The target was a 2OG-Fe(II) oxygenase from Ahtivirus sagseatwo, or possibly one domain of it. Its binding site comprised strand residues, including a run from glutamate to methionine, and neighboring loops bearing charged and polar side chains.

Target sequence: MSYFSYGGPSQPMDSFVHEIFCVPLFEFSCIVDEQQDIIKELEKPEYQVYEDRKDTLHQLPLFQNFSANVVTAVKNVWDKCGYIDIEPYVTAMWGNSIKDSGLHAHAHSNSFFSGVWYPANVPVQDDNGGCIKFMDPLASKYHIMPRLRGSNKLNSGEIVMRPKKGMMLIFPSWLEHMVIPLTNSDKPRYSVSFNIWMTGKLGNGPALNRLEF

Starting minibinder, 94 residues: MDKLEELVAEYSKNPEEYGSAYYFVRILYELRKGNAEEAMKYVEEGIEKYGIFYESDQKLRRIRRNLRKYIETGDEEALKKVERFLKRLFEPDI

Predicted complex (target, then binder):
Amino acid sequence: MSYFSYGGPSQPMDSFVHEIFCVPLFEFSCIVDEQQDIIKELEKPEYQVYEDRKDTLHQLPLFQNFSANVVTAVKNVWDKCGYIDIEPYVTAMWGNSIKDSGLHAHAHSNSFFSGVWYPANVPVQDDNGGCIKFMDPLASKYHIMPRLRGSNKLNSGEIVMRPKKGMMLIFPSWLEHMVIPLTNSDKPRYSVSFNIWMTGKLGNGPALNRLEF
Amino acid sequence: MDKLEELVAEYSKNPEEYGSAYYFVRILYELRKGNAEEAMKYVEEGIEKYGIFYESDQKLRRIRRNLRKYIETGDEEALKKVERFLKRLFEPDI
């Protein structure tokens, strides 16, 4: 029997990293015929103040084609997730117009999936002002922070997406996100956000609560 | 052998193993050789590949902003800021 005393073994150890959970973020490109009319709608003052915004844009004729695209995209997302016996529908849709602010970190309660669409080019700044940032829901793992040689999938707790015209992001509603503040932008940052619920059945056995919508 | 040259050689063998650190090493190397335009190419490539990670996006765009200022205006202090920032990222090895 050979015995190593110190300095480690002369043989490299075999290893593999198991990436054992994911936080999904889905991206689509979506352009509709009503694109410019939607942008013109978002220029109205009520989209500049959170308290004044409507959350029923999906009920307006102007947004019907876009809402159909949202439903189609969510069906694609749920197919990739392997979900069955449920169909998506939009429960809320609202717009934002921002020039000199951001949006605080938040998630969407009482919602299954949420998303955002950028009908126009977004005025993204060099310090990523105007970008959407997503935060790792396992943030407590960053309580101890060593020096990092660089970013990778194992050590990053925040990701940023740079919006562009037609980009649509869809993600689980529990995923915390924010908009990094714009500073004195010449052009507004326009977005259309939405929440998704389901019709159909939840649960398929005695261990799971069974619900129907 | 220069420690920076050793890091460039090591990281270049398998750049994806080192994440965005490959780009930080490569940018500093090019700047020490006087190649600001080549350094900028690595900044842009690093943003394309690792800009999804917030910390790397912030660092690379800070580098780009200062390096662009140097290239466009000759501001030597902007270049020195980039070199100091990059050097600090690789301590204790540099």

The binder initially paired its backbone with target Glu158 and Val160, with further contacts around Asp126 and along the loop from Arg147 to Ser156. All structures and outcomes were computed, with predicted complexes judged at their interfaces, and none was measured.

The first mutant changed binder aspartate 57 to serine. Asp57 had hydrogen-bonded to target Asn128 and rested against Val160. The predicted interaction gained greatly in strength, and this mutant became the current lead. Ser57 kept the bond to Asn128, while binder Gln58 gained hydrogen bonds to Asn128 and the Asp127 backbone, and binder Arg61 formed a salt bridge with Asp126. Removing a negative charge near the target's aspartates probably let the helix settle more favorably.

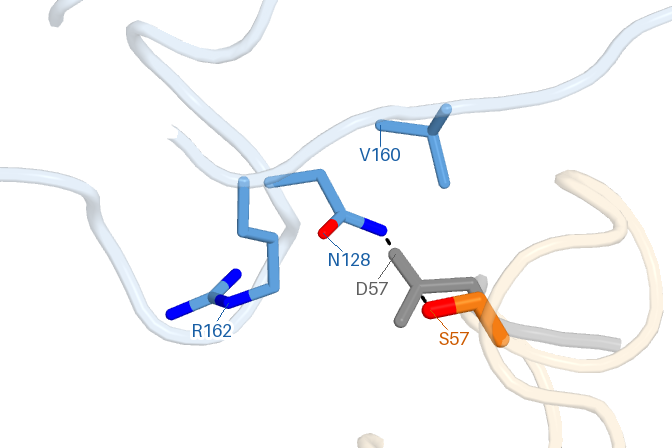
Aspartate 57 to serine beside target Asn128, Val160 and Arg162, with the old side chain gray, the new one orange and target residues blue. Here and below, any dashes link polar atoms that lie close in one sampled model; the description keeps to bonds found in a majority of the models.

Binder threonine 73, in the fourth helix and without steady target contact, was changed to glutamate. The predicted strength of binding persisted, and the lead was kept. Glu73 also made no steady contact, so its charge presumably lay too far away to matter.

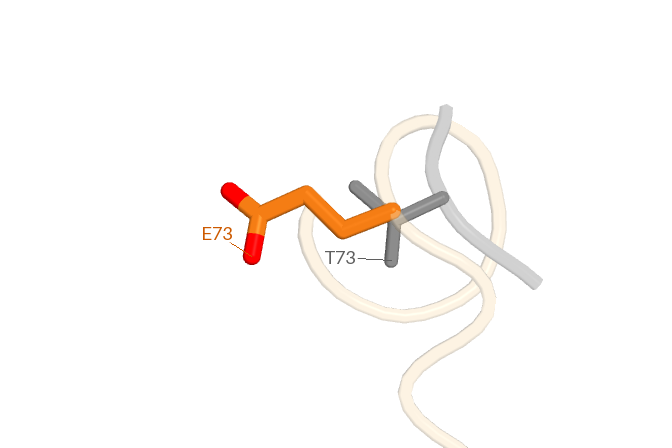
Threonine 73 to glutamate, with no target residue close enough to draw.

Next, binder serine 20 was changed to glutamine. This second-helix serine had hydrogen-bonded to the backbone of target Ser151 through both its side chain and its own backbone. Predicted binding was diminished, and the change was dropped. Gln20 still bonded to Ser151, but the backbone pairing disappeared, suggesting that the longer side chain hindered a close approach.

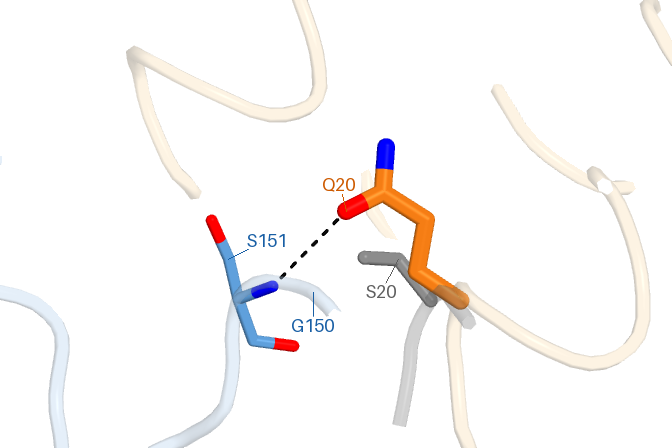
Serine 20 to glutamine beside target Gly150 and Ser151.

Binder glutamate 91, a loop residue sharing a backbone hydrogen bond with target Arg147, was changed to aspartate. The modelled complex was about equally stable, and the lead stood. Asp91 made no steady contact, and binder Arg88 also lost its bond to Arg147. These links apparently contributed little.

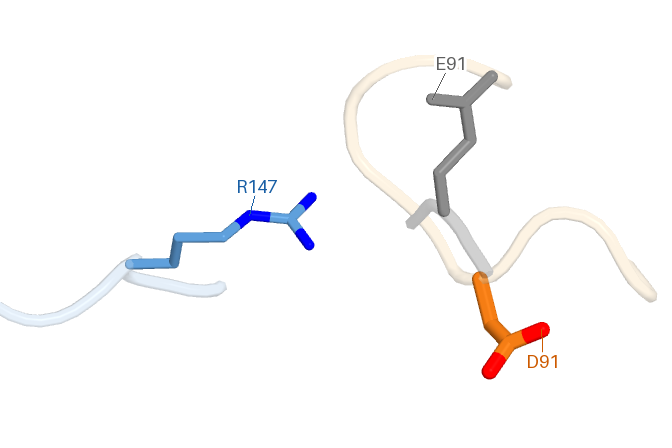
Glutamate 91 to aspartate beside target Arg147.

Another mutant changed binder serine 56 to lysine and arginine 61 to lysine, both in the fourth helix. Ser56 had hydrogen-bonded to target Ser151, while Arg61 had lain against Asp126 and Arg162, forming a salt bridge with the former. Much predicted affinity was lost, and both changes were discarded. No reliable bound arrangement emerged. Lys56 may have crowded the target loop, or Lys61 may have lacked arginine's broad contact surface, but their effects could not be separated.

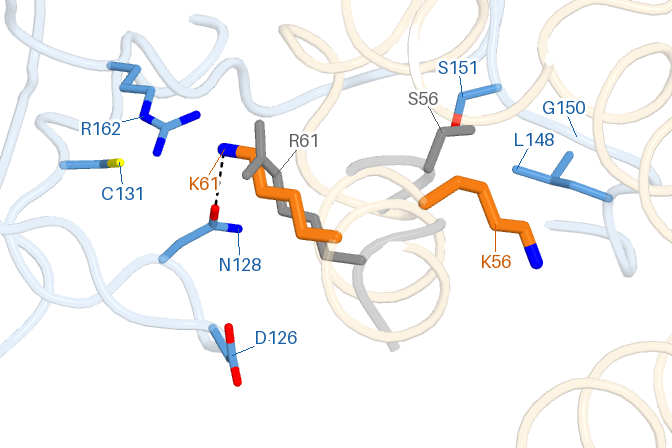
Serine 56 to lysine and arginine 61 to lysine, with target residues including Asp126, Asn128, Ser151 and Arg162.

Binder glutamate 55 was then changed to aspartate, together with serine 56 to alanine. Glu55 had only grazed target Leu148 and Ser151, whereas Ser56 had hydrogen-bonded to Ser151. The predicted interaction gained strength, and the pair was carried forward. Both new residues merely brushed Ser151, so the serine hydroxyl was evidently dispensable here. Compact side chains may have fitted better beside the loop, although the contacts did not explain the gain or assign it to either change.

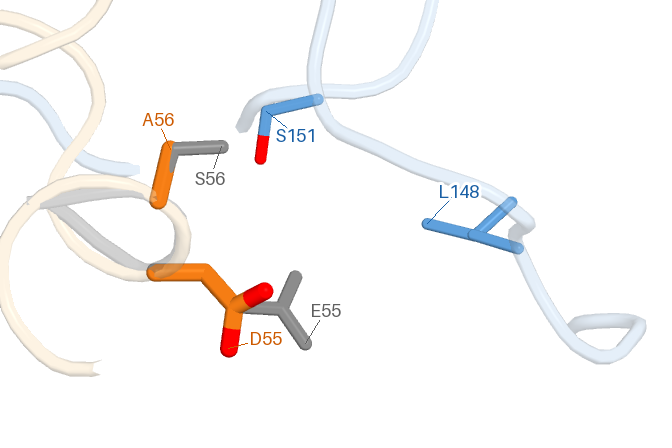
Glutamate 55 to aspartate and serine 56 to alanine beside target Leu148 and Ser151.

The next mutant changed binder glutamate 17 to aspartate and glutamate 37 to lysine. Glu17, in a loop, had lightly touched target Phe4 and Arg149, while Glu37, in the third helix, had no steady partner. Computed binding strength held about level, and neither change was kept. Neither new residue engaged the target steadily, consistent with peripheral positions, although binder Phe53 gained contact with Ile159.

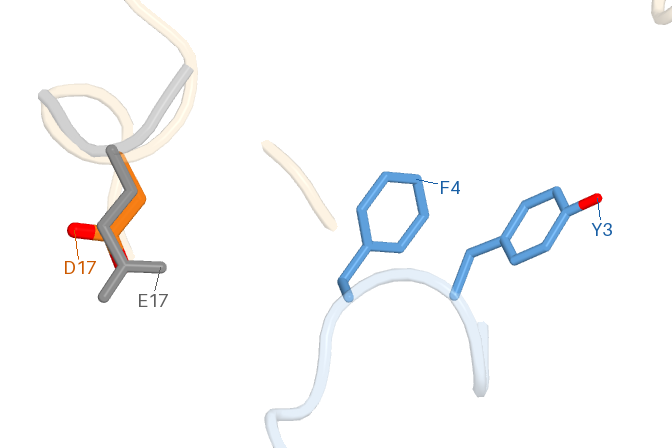
Glutamate 17 to aspartate near target Tyr3 and Phe4.

Binder arginine 62, which lay in the fourth helix without a steady target partner, was changed to lysine. Predicted binding was essentially unaffected, and the lead remained. Lys62 preserved the charge and likewise stayed clear of the target.

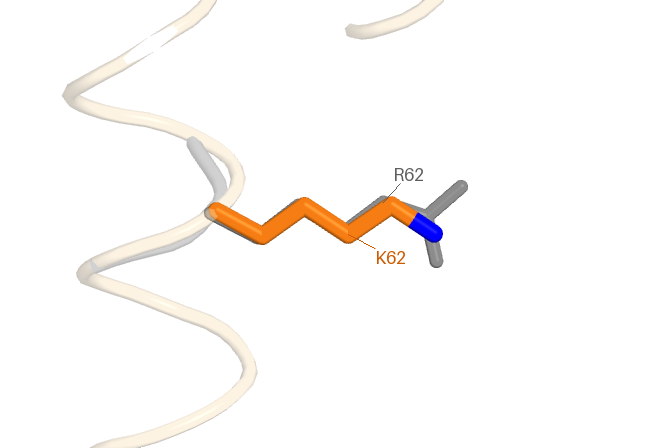
Arginine 62 to lysine, with no target residue close enough to draw.

One mutant combined binder alanine 9 to glutamate, glutamate 10 to lysine, glutamate 17 to aspartate and tyrosine 23 to asparagine. Of these residues in and between the first two helices, only Glu17 had touched the target, faintly, at Phe4 and Arg149. The modelled complex was more stable, and this became the current lead.

Asp17 just reached target Asn152, and the other new residues made no steady contact. Elsewhere, binder Phe24 settled against Gly150, Leu89 gained a backbone hydrogen bond with Arg149, and Phe90 met Arg149 as Tyr18 left it. The benefit was probably indirect, through repacking around this target loop, and no single change could be credited.

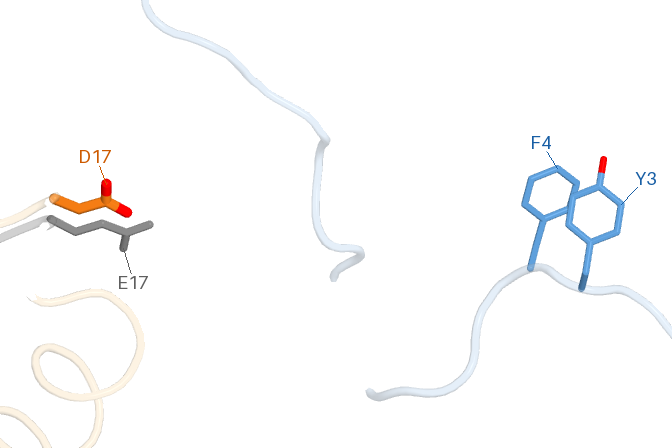
Glutamate 17 to aspartate, one of this mutant's changes, near target Tyr3 and Phe4.

Two binder loop residues were changed together, phenylalanine 53 to aspartate and aspartate 93 to phenylalanine. Phe53 had nestled against target Ser151, Asn152, Lys153 and Ser156, and Asp93 had formed a salt bridge with Arg149. Predicted affinity fell sharply, and the lead was retained. Asp53 hydrogen-bonded to Ser151 and Ser156 but covered less of the loop, while Phe93 found no steady partner. Binder Ala56, Gln58 and Arg88 also lost hydrogen bonds. The new polar contacts apparently could not offset the lost aromatic packing, the lost salt bridge, or both.

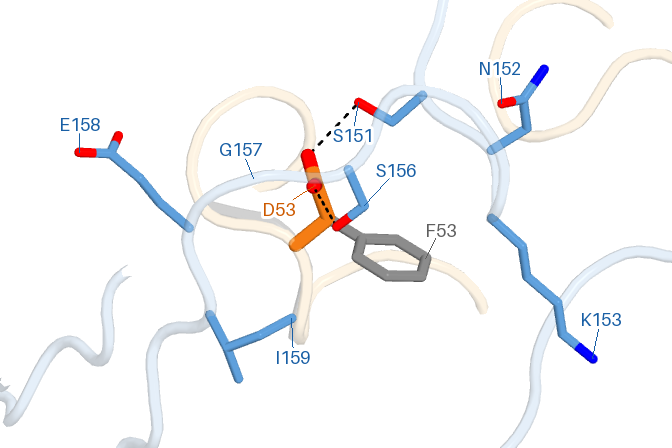
Phenylalanine 53 to aspartate, with target residues including Ser151, Asn152, Lys153 and Ser156.

Binder arginine 62, still without steady contact, was changed to lysine again, now in the newer lead. The predicted interaction kept its strength, and the change was not adopted. Lys62 once more made no lasting contact.

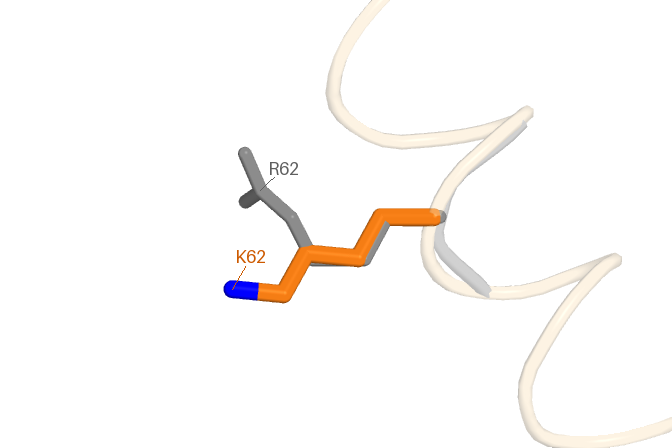
Arginine 62 to lysine in the newer lead, with no target residue close enough to draw.

Binder arginine 68 was also changed to lysine. It had formed a salt bridge with target Asp126 in the starting design but had no steady contact in the current lead. Computed binding strength persisted, and the lead stood. Lys68 was similarly unengaged, suggesting that this part of the helix lay outside the working interface.

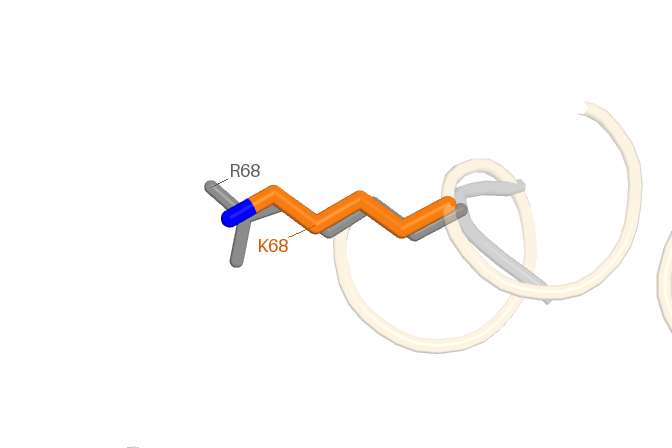
Arginine 68 to lysine, with no target residue close enough to draw.

Binder glutamate 6, a first-helix residue with no steady target contact, was changed to lysine. Predicted binding was little affected, and the change was set aside. Lys6 remained unpaired. Binder Arg88 lost its bond to target Arg147, again suggesting that this link was expendable.

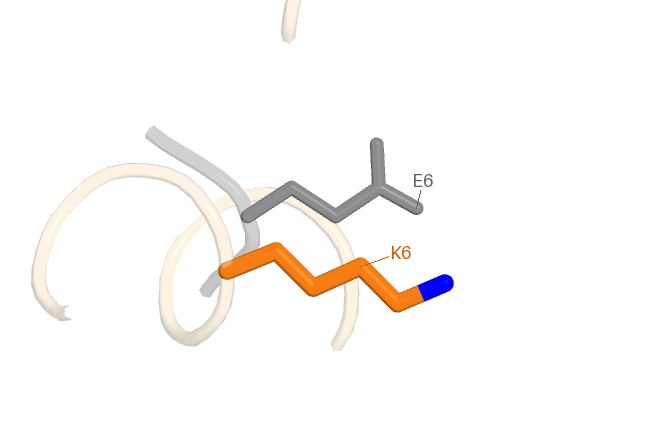
Glutamate 6 to lysine, with no target residue close enough to draw.

Binder tyrosine 54 was changed to methionine. The tyrosine had lain across target Lys133, Glu158, Val160 and Ile180, pairing its backbone with Glu158. The modelled complex was less stable, and tyrosine was kept. Met54 preserved those contacts and binder Phe53 gained one with Ile159, but binder Gln58 lost its bonds to Asp127 and Asn128. A flat, rigid ring probably filled this strand surface and positioned the helix better than a flexible chain.

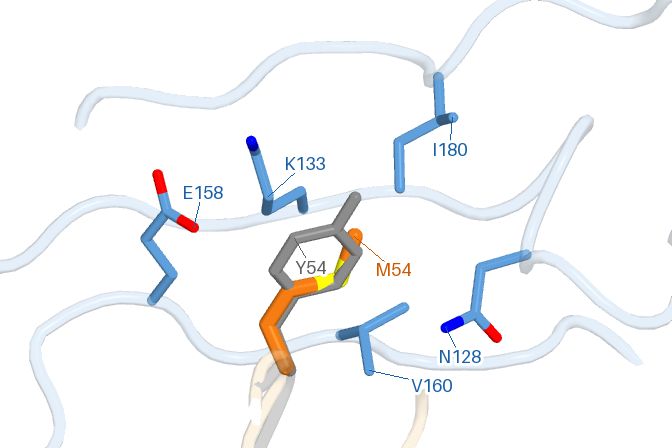
Tyrosine 54 to methionine among target Asn128, Lys133, Glu158, Val160 and Ile180.

Binder arginine 61 was changed to alanine, with no accompanying change. It had formed a salt bridge with target Asp126 and packed against Arg162 despite their like charges. A large share of predicted affinity was lost, and the mutant was rejected. Ala61 scarcely reached Asp126, and binder Gln58, Arg65 and Glu91 lost contacts with Asp127, Asp126 and Arg147, respectively. Arginine's reach and flat, charged tip probably anchored this region, a reading consistent with the earlier mutant containing Lys61.

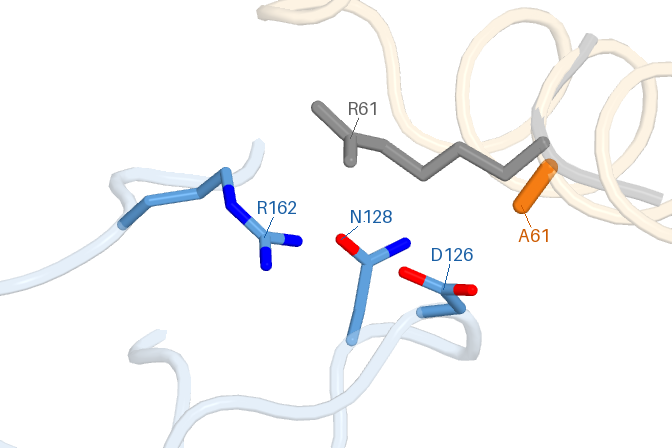
Arginine 61 to alanine beside target Asp126, Asn128 and Arg162.

A further mutant changed binder tyrosine 50 to valine, serine 57 to proline, arginine 64 to lysine and aspartate 93 to glutamate. Tyr50 had grazed target Ser151, Ser57 had hydrogen-bonded to Asn128, and Arg64 and Asp93 had formed salt bridges with Asp126 and Arg149, respectively. The predicted interaction lost much of its strength, and the lead was kept. The complex could not be modelled with confidence. Proline, which lacks a hydroxyl and can distort a helix, was a plausible cause, but no change was isolated.

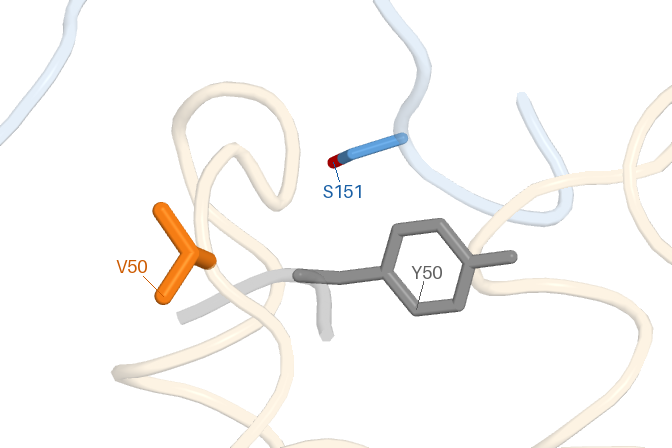
Tyrosine 50 to valine near target Ser151, with the mutant laid onto the earlier design's pose.

The best design therefore carried Glu9, Lys10, Asp17, Asn23, Asp55, Ala56 and Ser57. Its interface was confidently modelled, and its predicted binding far exceeded that of the start.

Final sequence: MDKLEELVEKYSKNPEDYGSAYNFVRILYELRKGNAEEAMKYVEEGIEKYGIFYDASQKLRRIRRNLRKYIETGDEEALKKVERFLKRLFEPDI

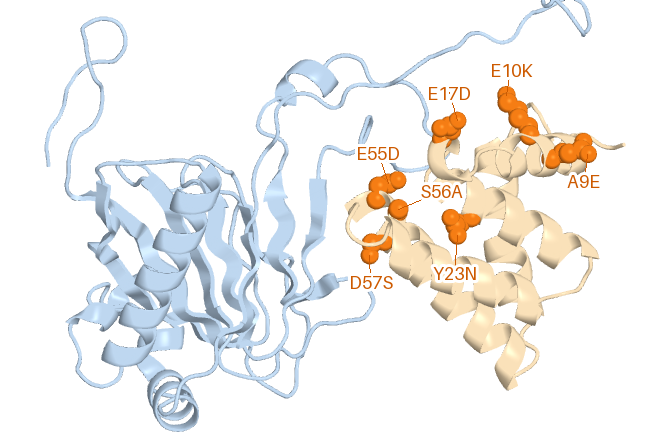
The final complex, with the target pale blue, the binder pale orange and side chains differing from the start shown as orange spheres.

Overall, the predictions favored a binder that paired the backbones of Ile52 and Tyr54 with target Val160 and Glu158, with an aromatic ring at position 54 covering the strands. Near target Asp126 and Asn128, they favored a small, neutral hydrogen-bonding residue at 57 and arginine at 61, accompanied by Gln58, Arg64 and Arg65. Beside target Ser151, they favored serine at 20 and, less certainly, compact residues at 55 and 56. Phe53 against that loop and Asp93 opposite Arg149 were worth retaining, although their contributions were never separated.

The predictions disfavored a negative charge at 57, glutamine at 20, methionine at 54 and truncation of Arg61. Lysine at 56 or 61 and proline at 57 were suspect only from combined mutants. Isolated changes away from the interface made little predicted difference, whereas a set accompanied by repacking around target Arg149 and Gly150 was favored.